Side-chain changes in a minibinder against a VapC45 protein

The target is a bacterial VapC45 PIN-like domain-containing protein.

Target sequence: MVNLLNPELRVRDLRKLVAPYLHEVKWDRGVDETSEWVLASHEDNAHKSNLISWLNSKNISGTFEVIITDKAWSNLRYLNWSQLLFGLASYFDQENILIISSDRTWVMEYSPQQIVRFGQW

Starting binder sequence: SLADALQNARDEAMLNAMVKIFATLTDILERAEDKNSEDYRRIAAFKEVFDQEFVDFVQAVIARRRRQRAQ

In silico complex, binder last:
């Protein structure tokens, strides 16, 4: 079992456990089921509502820890799922980011076009 | 207003179309067998331009929605 919260892991160790395996992720269908990407605009109430409902359907505990990183792995943050959902507008800005489950079983990708996808290994 | 509602509907249709194009290009580039081919390079270059146009369009939509709400 992978534990990304292990305090002995350096950023480069975390990257090695995740980045080479992103090609193996099976992306869930999005809200409209025509693609894996979901509109994630924080300025549109319908997009926001649909996104939150879709993310809630993943049945992730609010206390479950996640890692947020940019694609260059230069800025890492640790949060729980509730903090992420509450602060989506703060994290979903101008950069590509990855959000990785602390047990490395799922990943969410945000793209600056204000779209997200969620997938599992 | 009716004009705002029509603009918002046009914007929504465009966003959905751009998402589908984005997903298709992502899939093509991820599944490509020869990532050194001229065809791969051309599609990747097109996607680079498309991705920026998509970002720009999203920002234009945000700006329009803000103006609609401004008082």
């Amino acid at each position: 079992m992978v534990n990304l919260l292990n305090p002995e892991l350096r950023v480069r160790d975390l990257r090695k456990l995740v980045a080479p395996y992103l090609h193996e992720v099976k992306w869930d269908r999005g809200v409209d089921e025509t693609s894996e990407w979901v509109l994630a605009s924080h300025e549109d109430n319908a997009h926001k509502s649909n996104l939150i409902s879709w993310l809630n359907s993943k049945n992730i505990s609010g206390t479950f820890e996640v890692i947020i990183t940019d694609k260059a792995w230069s800025n890492l943050r640790y949060l729980n799922w509730s903090q992420l959902l509450f602060g989506l507008a703060s994290y979903f800005d101008q950069e590509n980011i990855l959000i990785i489950s602390s047990d490395r079983t799922w990943v969410m990708e945000y793209s600056p076009q204000q779209i997200v996808r969620f997938g599992q290994w | 207003s009716l004009a705002d509602a029509l603009q918002n509907a046009r914007d929504e249709a465009m966003l959905n179309a751009m998402v589908k194009i984005f997903a298709t290009l992502t899939d093509i580039l991820e599944r490509a067998e020869d990532k050194n081919s001229e065809d791969y390079r051309r599609i990747a270059a097109f996607k680079e331009v498309f991705d920026q146009e998509f970002v720009d369009f999203v920002q234009a939509v945000i700006a329009r929605r803000r103006r609609q709400r401004a008082q």

All structures and binding outcomes described here are computed predictions, not measurements.

With glutamate in place of Val55, the binder is predicted to bind more loosely than the starting design. Valine, on the binder's second helix, rests against the target's Pro112 and Gln113, whereas glutamate keeps only the proline contact. New contacts elsewhere, from binder Leu15 to target Leu39 and from binder Arg69 to the backbone of target Glu43, apparently do not compensate. The starting design remains the incumbent, the best so far.

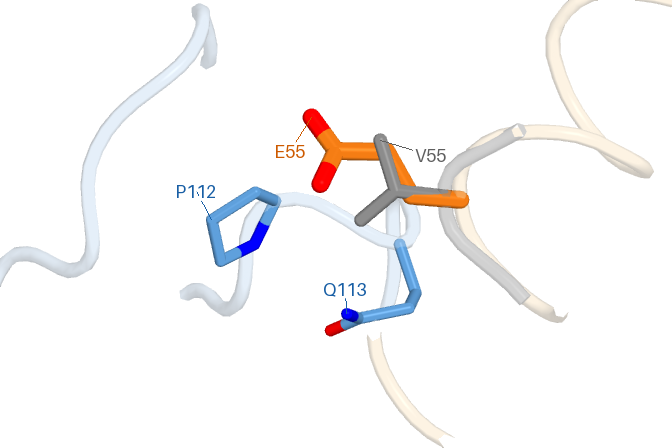
Glutamate in place of Val55 beside target Pro112 and Gln113, with the old side chain gray, the new one orange and target residues blue. In every panel, a dashed line is a polar contact in that particular model; the discussion ignores those that don't recur across predictions.

Introducing tyrosine in place of both Phe22 and Phe54, with glycine in place of Ala23, greatly decreases predicted affinity. Both phenylalanines lie against target Gln113 and Ile115, and Phe22 also meets target Trp37, while Ala23 only grazes the target. The mutant has no reliable pose. Buried hydroxyl groups or a helix loosened by glycine could each be responsible.

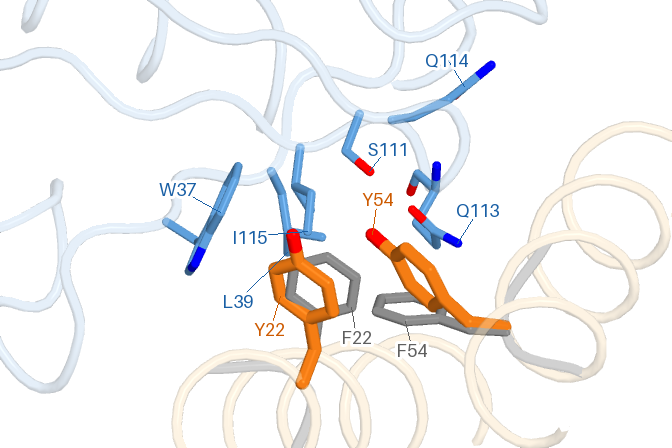
Tyrosine in place of Phe22 and Phe54, overlaid on the incumbent's pose near target Trp37, Gln113 and Ile115.

For the binder carrying glutamate in place of Phe22 and serine in place of Ala23, modelled association is strongly disfavored relative to the incumbent. No dependable structure emerges, but a charge would plausibly be costly where the first helix presses an aromatic ring against target Trp37 and Ile115.

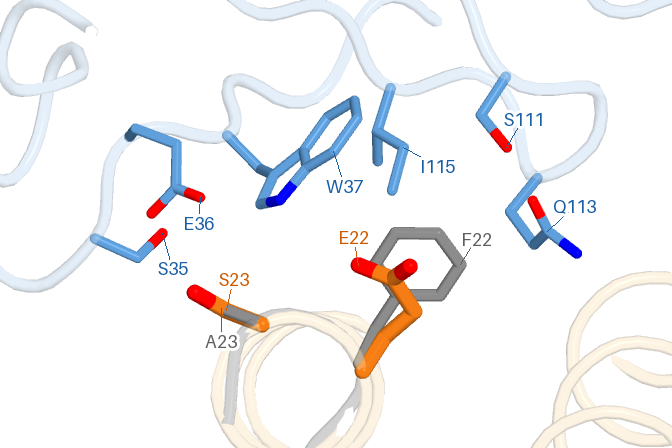
Glutamate in place of Phe22 and serine in place of Ala23, overlaid on the incumbent's pose near target Ser35, Trp37 and Ile115.

The mutant with leucine in place of Val55 is judged better than the incumbent in predicted binding. Leucine touches the same target residues, Pro112 and Gln113, while binder Phe22 loses its contact with Gln113. The larger side chain may fit this loop more closely, although the contacts do not establish that. Leucine is carried forward.

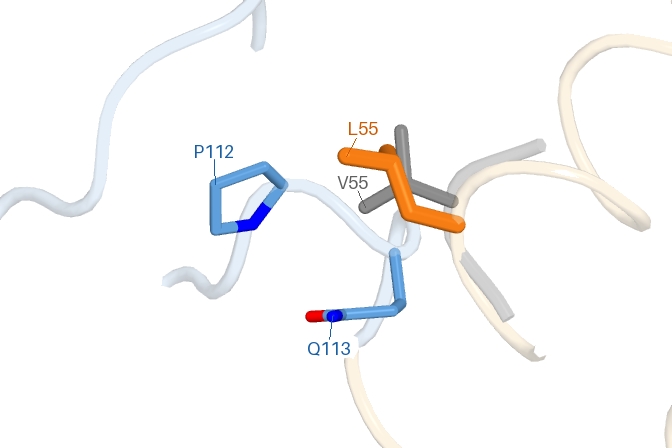
Leucine in place of Val55, with target Pro112 and Gln113.

With serine in place of Asp27 and glutamate in place of Leu55, binding is predicted to improve. Position 27 has no lasting target contact before or after, and glutamate retains target Pro112 but gives up Gln113. The contacts do not explain the gain, particularly as glutamate alone fares worse than valine in the starting design. Both mutations enter the incumbent, and neither can be credited separately.

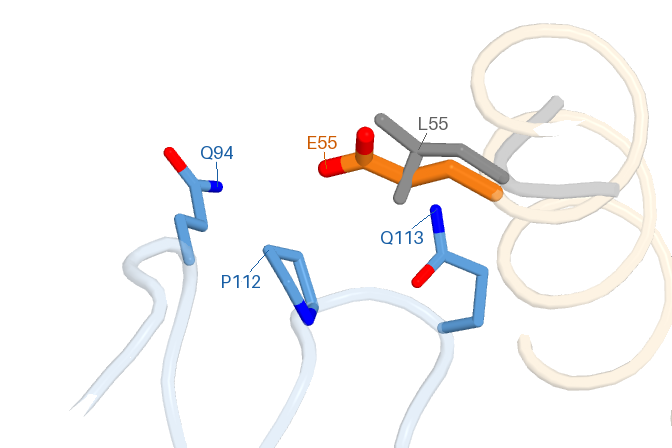
Glutamate in place of Leu55, with target Gln94, Pro112 and Gln113.

After receiving isoleucine in place of Val19 and threonine in place of Val58, the binder is expected to bind more loosely. Isoleucine keeps target Leu39 and adds Ile115. Threonine preserves the packing against target Gln113 and Gln114 and adds a hydrogen bond to the Gln113 backbone, while binder Arg66 settles against target Glu43. These added contacts leave the setback unexplained.

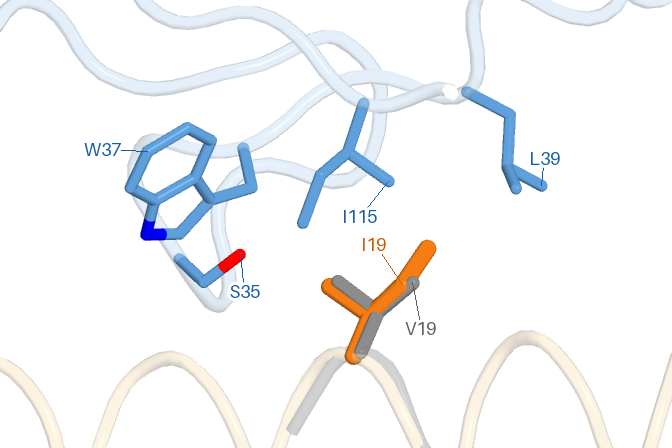
Isoleucine in place of Val19, with target Trp37, Leu39 and Ile115.

Introducing threonine in place of Leu15, asparagine in place of Phe54 and tyrosine in place of Arg69 sharply lowers computed affinity. In the incumbent, Leu15 brushes target Leu39 and His47, Phe54 covers target Gln113 and Ile115, and Arg69 holds target Glu43 through a salt bridge and a hydrogen bond to its backbone. The mutant cannot be placed confidently, and lost packing and lost charge pairing may both contribute.

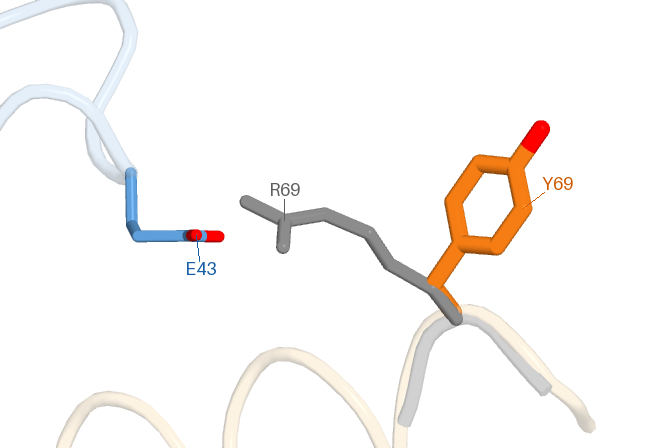
Tyrosine in place of Arg69, overlaid on the incumbent's pose beside target Glu43.

For the binder carrying threonine in place of Glu30, predicted association is strongly disfavored. Glutamate forms a salt bridge from the first helix to Arg117, on a target strand, whereas the short, neutral threonine finds no regular partner. Because this mutation stands alone, it points to a need for a side chain with both negative charge and reach.

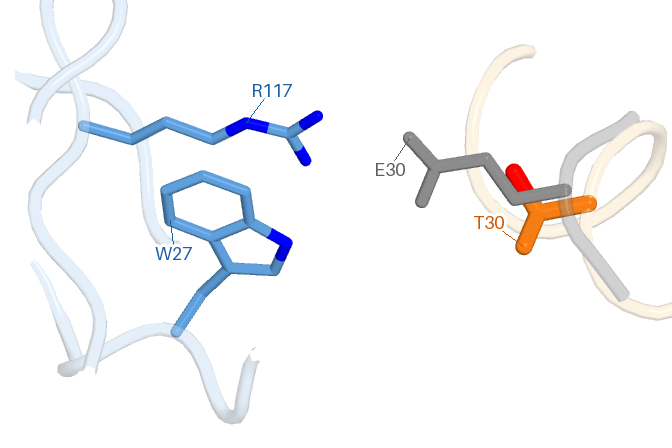
Threonine in place of Glu30, with target Trp27 and Arg117.

The mutant with threonine in place of Ile43, glutamate in place of Ala60 and leucine in place of Ile62 is judged better in modelled binding. Of these second-helix positions, only 62 consistently meets the target, where either isomer leans on Glu43. Leucine's greater preference for helices or a more polar binder surface might help, but the contacts single out no cause. All three mutations are carried forward.

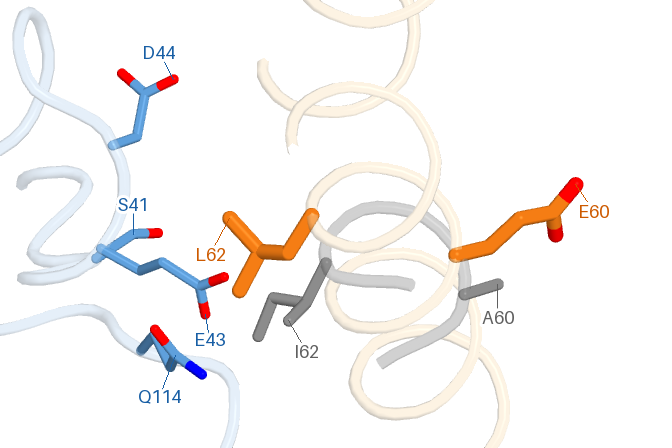
Leucine in place of Ile62 and glutamate in place of Ala60, with target Ser41, Glu43, Asp44 and Gln114.

With histidine in place of Glu12 and leucine in place of Phe54, predicted binding deteriorates greatly. Glu12 lies against target His47 and hydrogen-bonds to it, and Phe54 offers a broad ring to target Gln113 and Ile115. Histidine may miss that bond and leucine may cover less surface, but there is no trustworthy pose to show either effect.

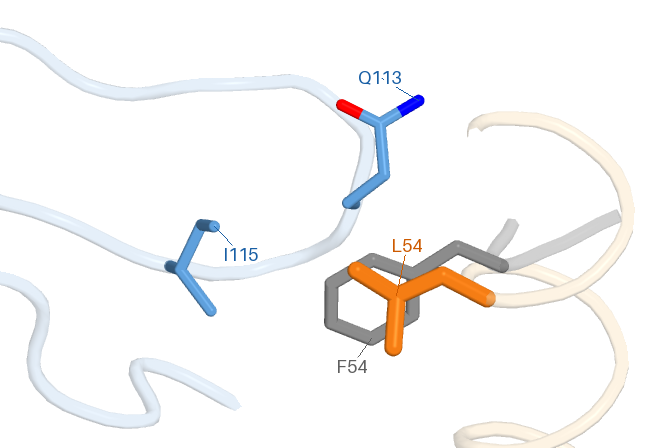
Leucine in place of Phe54, with target Gln113 and Ile115.

After receiving methionine in place of Phe22, serine in place of Asp51 and histidine in place of Arg66, the binder is expected to bind far more loosely. The original residues supply, respectively, the ring beside target Trp37, a backbone hydrogen bond with target Gln113 and a salt bridge to target Glu43. The mutant's placement is uncertain. Flexible methionine and mostly neutral histidine are plausibly poor substitutes for a flat ring and a full positive charge.

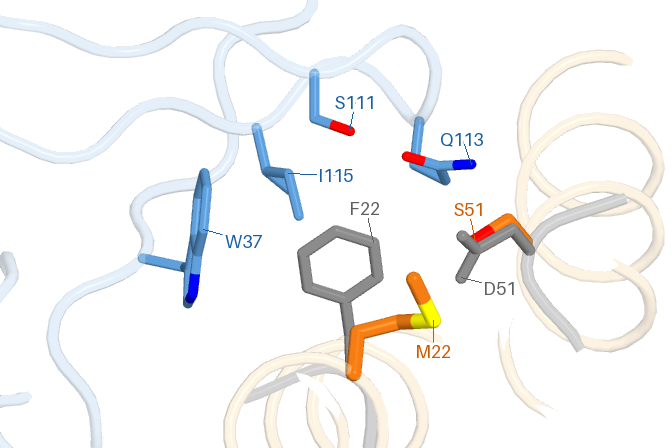
Methionine in place of Phe22 and serine in place of Asp51, overlaid on the incumbent's pose near target Trp37, Gln113 and Ile115.

Introducing arginine in place of Val19, glycine in place of Ala23 and aspartate in place of Glu55 decreases predicted affinity. Where valine meets only target Leu39, arginine also lies along Trp37, Val38 and Ile115, pairs with Asp32 and hydrogen-bonds to the Trp37 backbone. Glycine, however, retains only part of alanine's faint contact, and aspartate merely skims target Pro112 and Gln113, both of which Glu55 rests against in this incumbent. These losses, or the cost of confining arginine, may outweigh the additions.

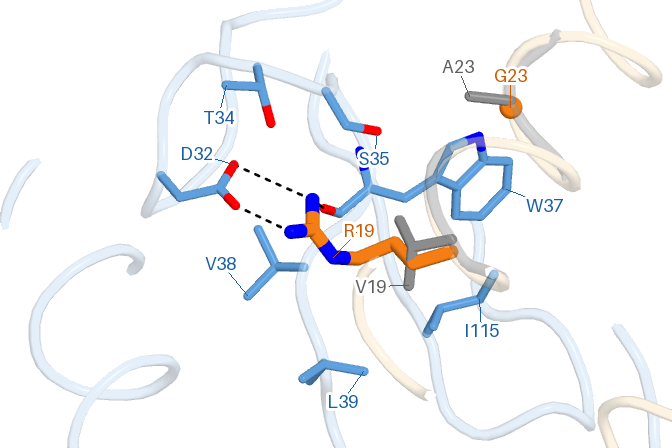
Arginine in place of Val19 and glycine in place of Ala23, with target Asp32, Trp37, Val38, Leu39 and Ile115.

For the binder carrying glutamate in place of Asp39 and threonine in place of Val49, computed association is on par with the incumbent. Neither second-helix position engages the target steadily before or after, which probably accounts for the tolerance. The mutations are not retained.

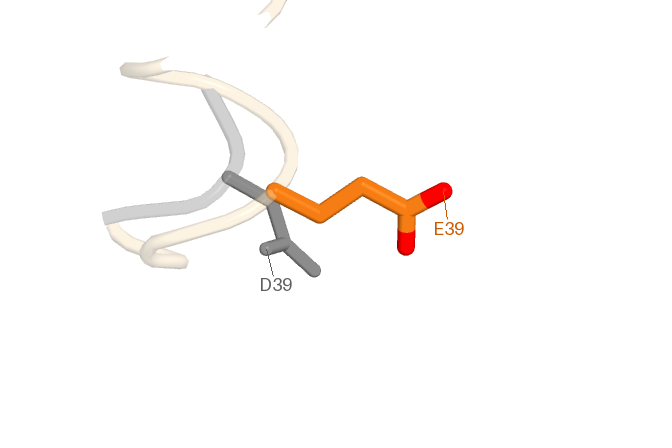
Glutamate in place of Asp39, with no target residue near enough to draw.

The mutant with arginine in place of Glu12 and alanine in place of Glu30 is judged far worse in predicted binding. The hydrogen bond and packing with target His47 disappear, as does the salt bridge to target Arg117, and neither new residue makes a lasting contact. The broken bridge could be enough, given the result with threonine at position 30, so the share due to position 12 is unknown.

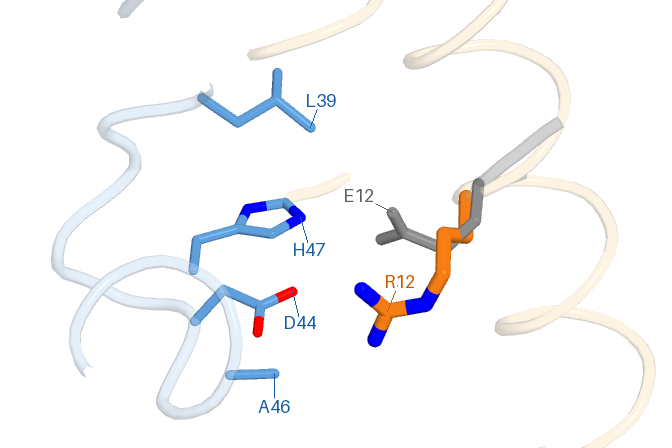
Arginine in place of Glu12, with target Leu39, Asp44 and His47.

With aspartate in place of Glu30 and phenylalanine in place of Leu62, binding is predicted to deteriorate. Aspartate keeps the charge but loses the bridge to target Arg117, presumably because it is one carbon shorter. Phenylalanine spreads beyond target Glu43 onto Ser41 and Asp44. The decline is milder than with threonine at position 30, but whether the ring or the retained charge softens it is unresolved.

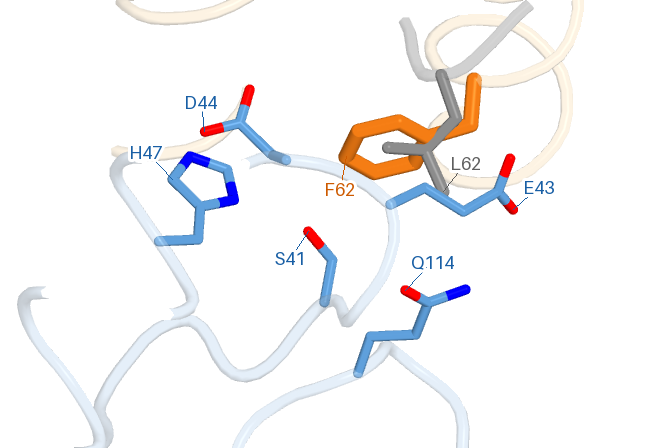
Phenylalanine in place of Leu62, with target Ser41, Glu43 and Asp44.

After receiving glutamate in place of Leu2 and leucine in place of Phe46, the binder is expected to bind about as before. These positions, one on each helix, have no persistent contact with the target in either form, so their charge and size seem to matter little. The incumbent stays.

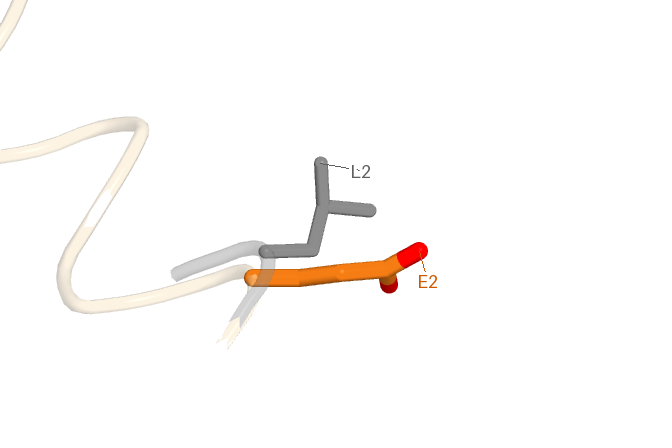
Glutamate in place of Leu2, with no target residue close enough to appear.

Introducing phenylalanine in place of Leu15, glutamine in place of Lys20 and aspartate in place of Glu30 greatly reduces modelled affinity. No convincing pose is found. A bulky ring might crowd target Leu39 and His47, which leucine touches only lightly, and glutamine might disturb the contact lysine makes with target Thr34. Aspartate may again fall short of target Arg117.

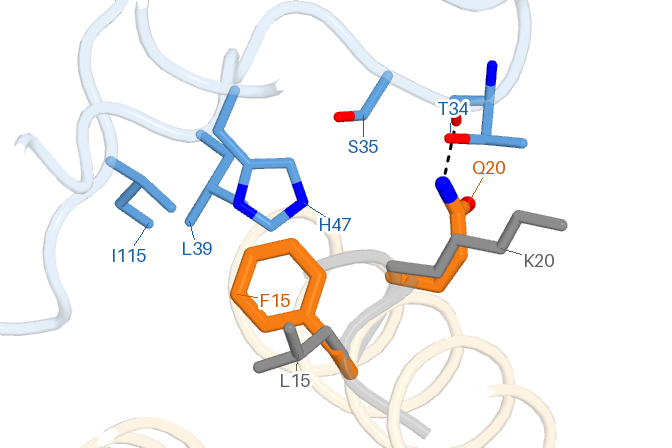
Phenylalanine in place of Leu15 and glutamine in place of Lys20, with target Thr34, Leu39 and His47.

For the binder carrying threonine in place of Phe54, predicted association is disfavored relative to the incumbent. Threonine still meets target Gln113 but no longer reaches Ile115. This single mutation suggests that the ring is valuable because it spans both residues and covers the nonpolar isoleucine.

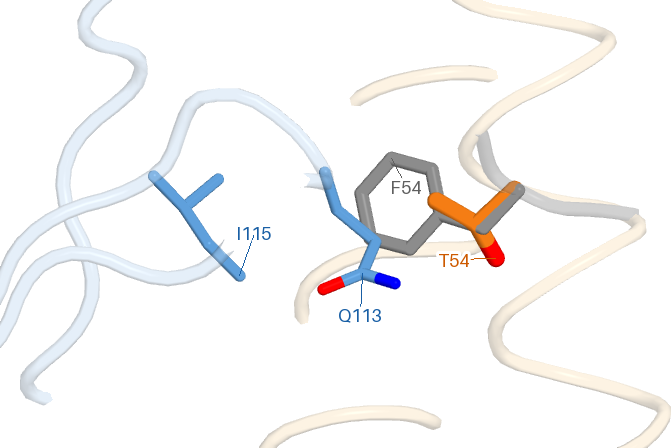
Threonine in place of Phe54, with target Gln113 and Ile115.

The mutant with glutamate in place of Ala13 and asparagine in place of Val58 is judged far worse in computed binding. Position 13 has no stable target contact in either form. Asparagine trades valine's packing against target Gln114 for a hydrogen bond to the Gln113 backbone, and binder Glu55 also gains a hydrogen bond to Gln113. As with threonine at position 58, polar bonding may not repay the loss of bound water, although neither mutation is tested alone.

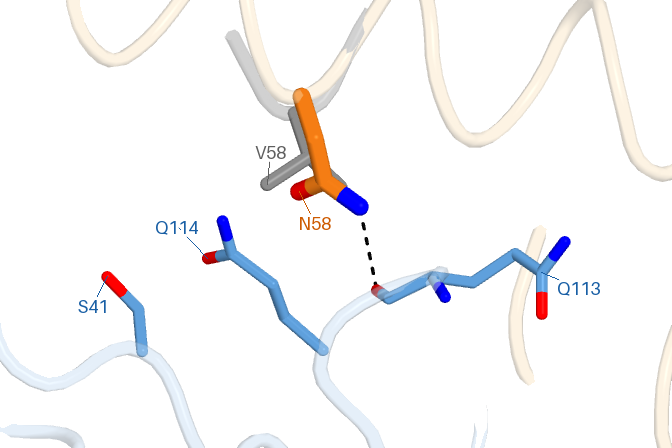
Asparagine in place of Val58, with target Ser41, Gln113 and Gln114.

The best design overall has serine in place of Asp27, threonine in place of Ile43, glutamate in place of both Val55 and Ala60, and leucine in place of Ile62. It is predicted to bind far better than the starting design, and its interface is modelled with confidence.

Final binder sequence: SLADALQNARDEAMLNAMVKIFATLTSILERAEDKNSEDYRRTAAFKEVFDQEFEDFVQEVLARRRRQRAQ

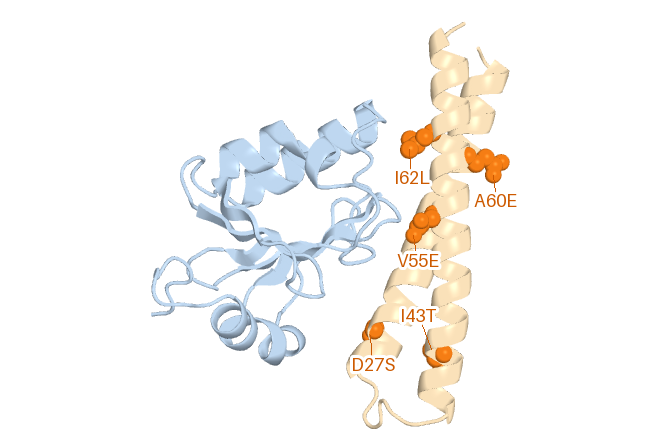
The whole final complex, with the target pale blue, the binder pale orange and side chains that differ from the start shown as orange spheres.

Against this target, the predictions favor a nonpolar center, with phenylalanines at binder positions 22 and 54 over target Gln113 and Ile115, the former also meeting Trp37. Around them, binder Val19 lies against target Leu39, Lys20 against Thr34, Val58 against Gln114 and Leu62 against Glu43. At binder position 55, beside target Pro112, leucine is preferred to valine, while the standing of glutamate depends on the accompanying sequence.

Among polar contacts, the clearest preference is for glutamate at binder position 30, long enough to reach target Arg117 and favored despite the like charge of nearby target Glu109. The favored design also joins binder Glu12 to target His47, Asp51 to Gln113, Arg65 to Asp44, and Arg66 and Arg69 to Glu43, although their separate contributions are untested. The predictions argue against shortening or neutralizing Glu30 and against shrinking Phe54. Less directly, through combined mutations, they discourage replacing Phe22, putting glycine at position 23 or making position 58 polar, even when the mutant gains contacts.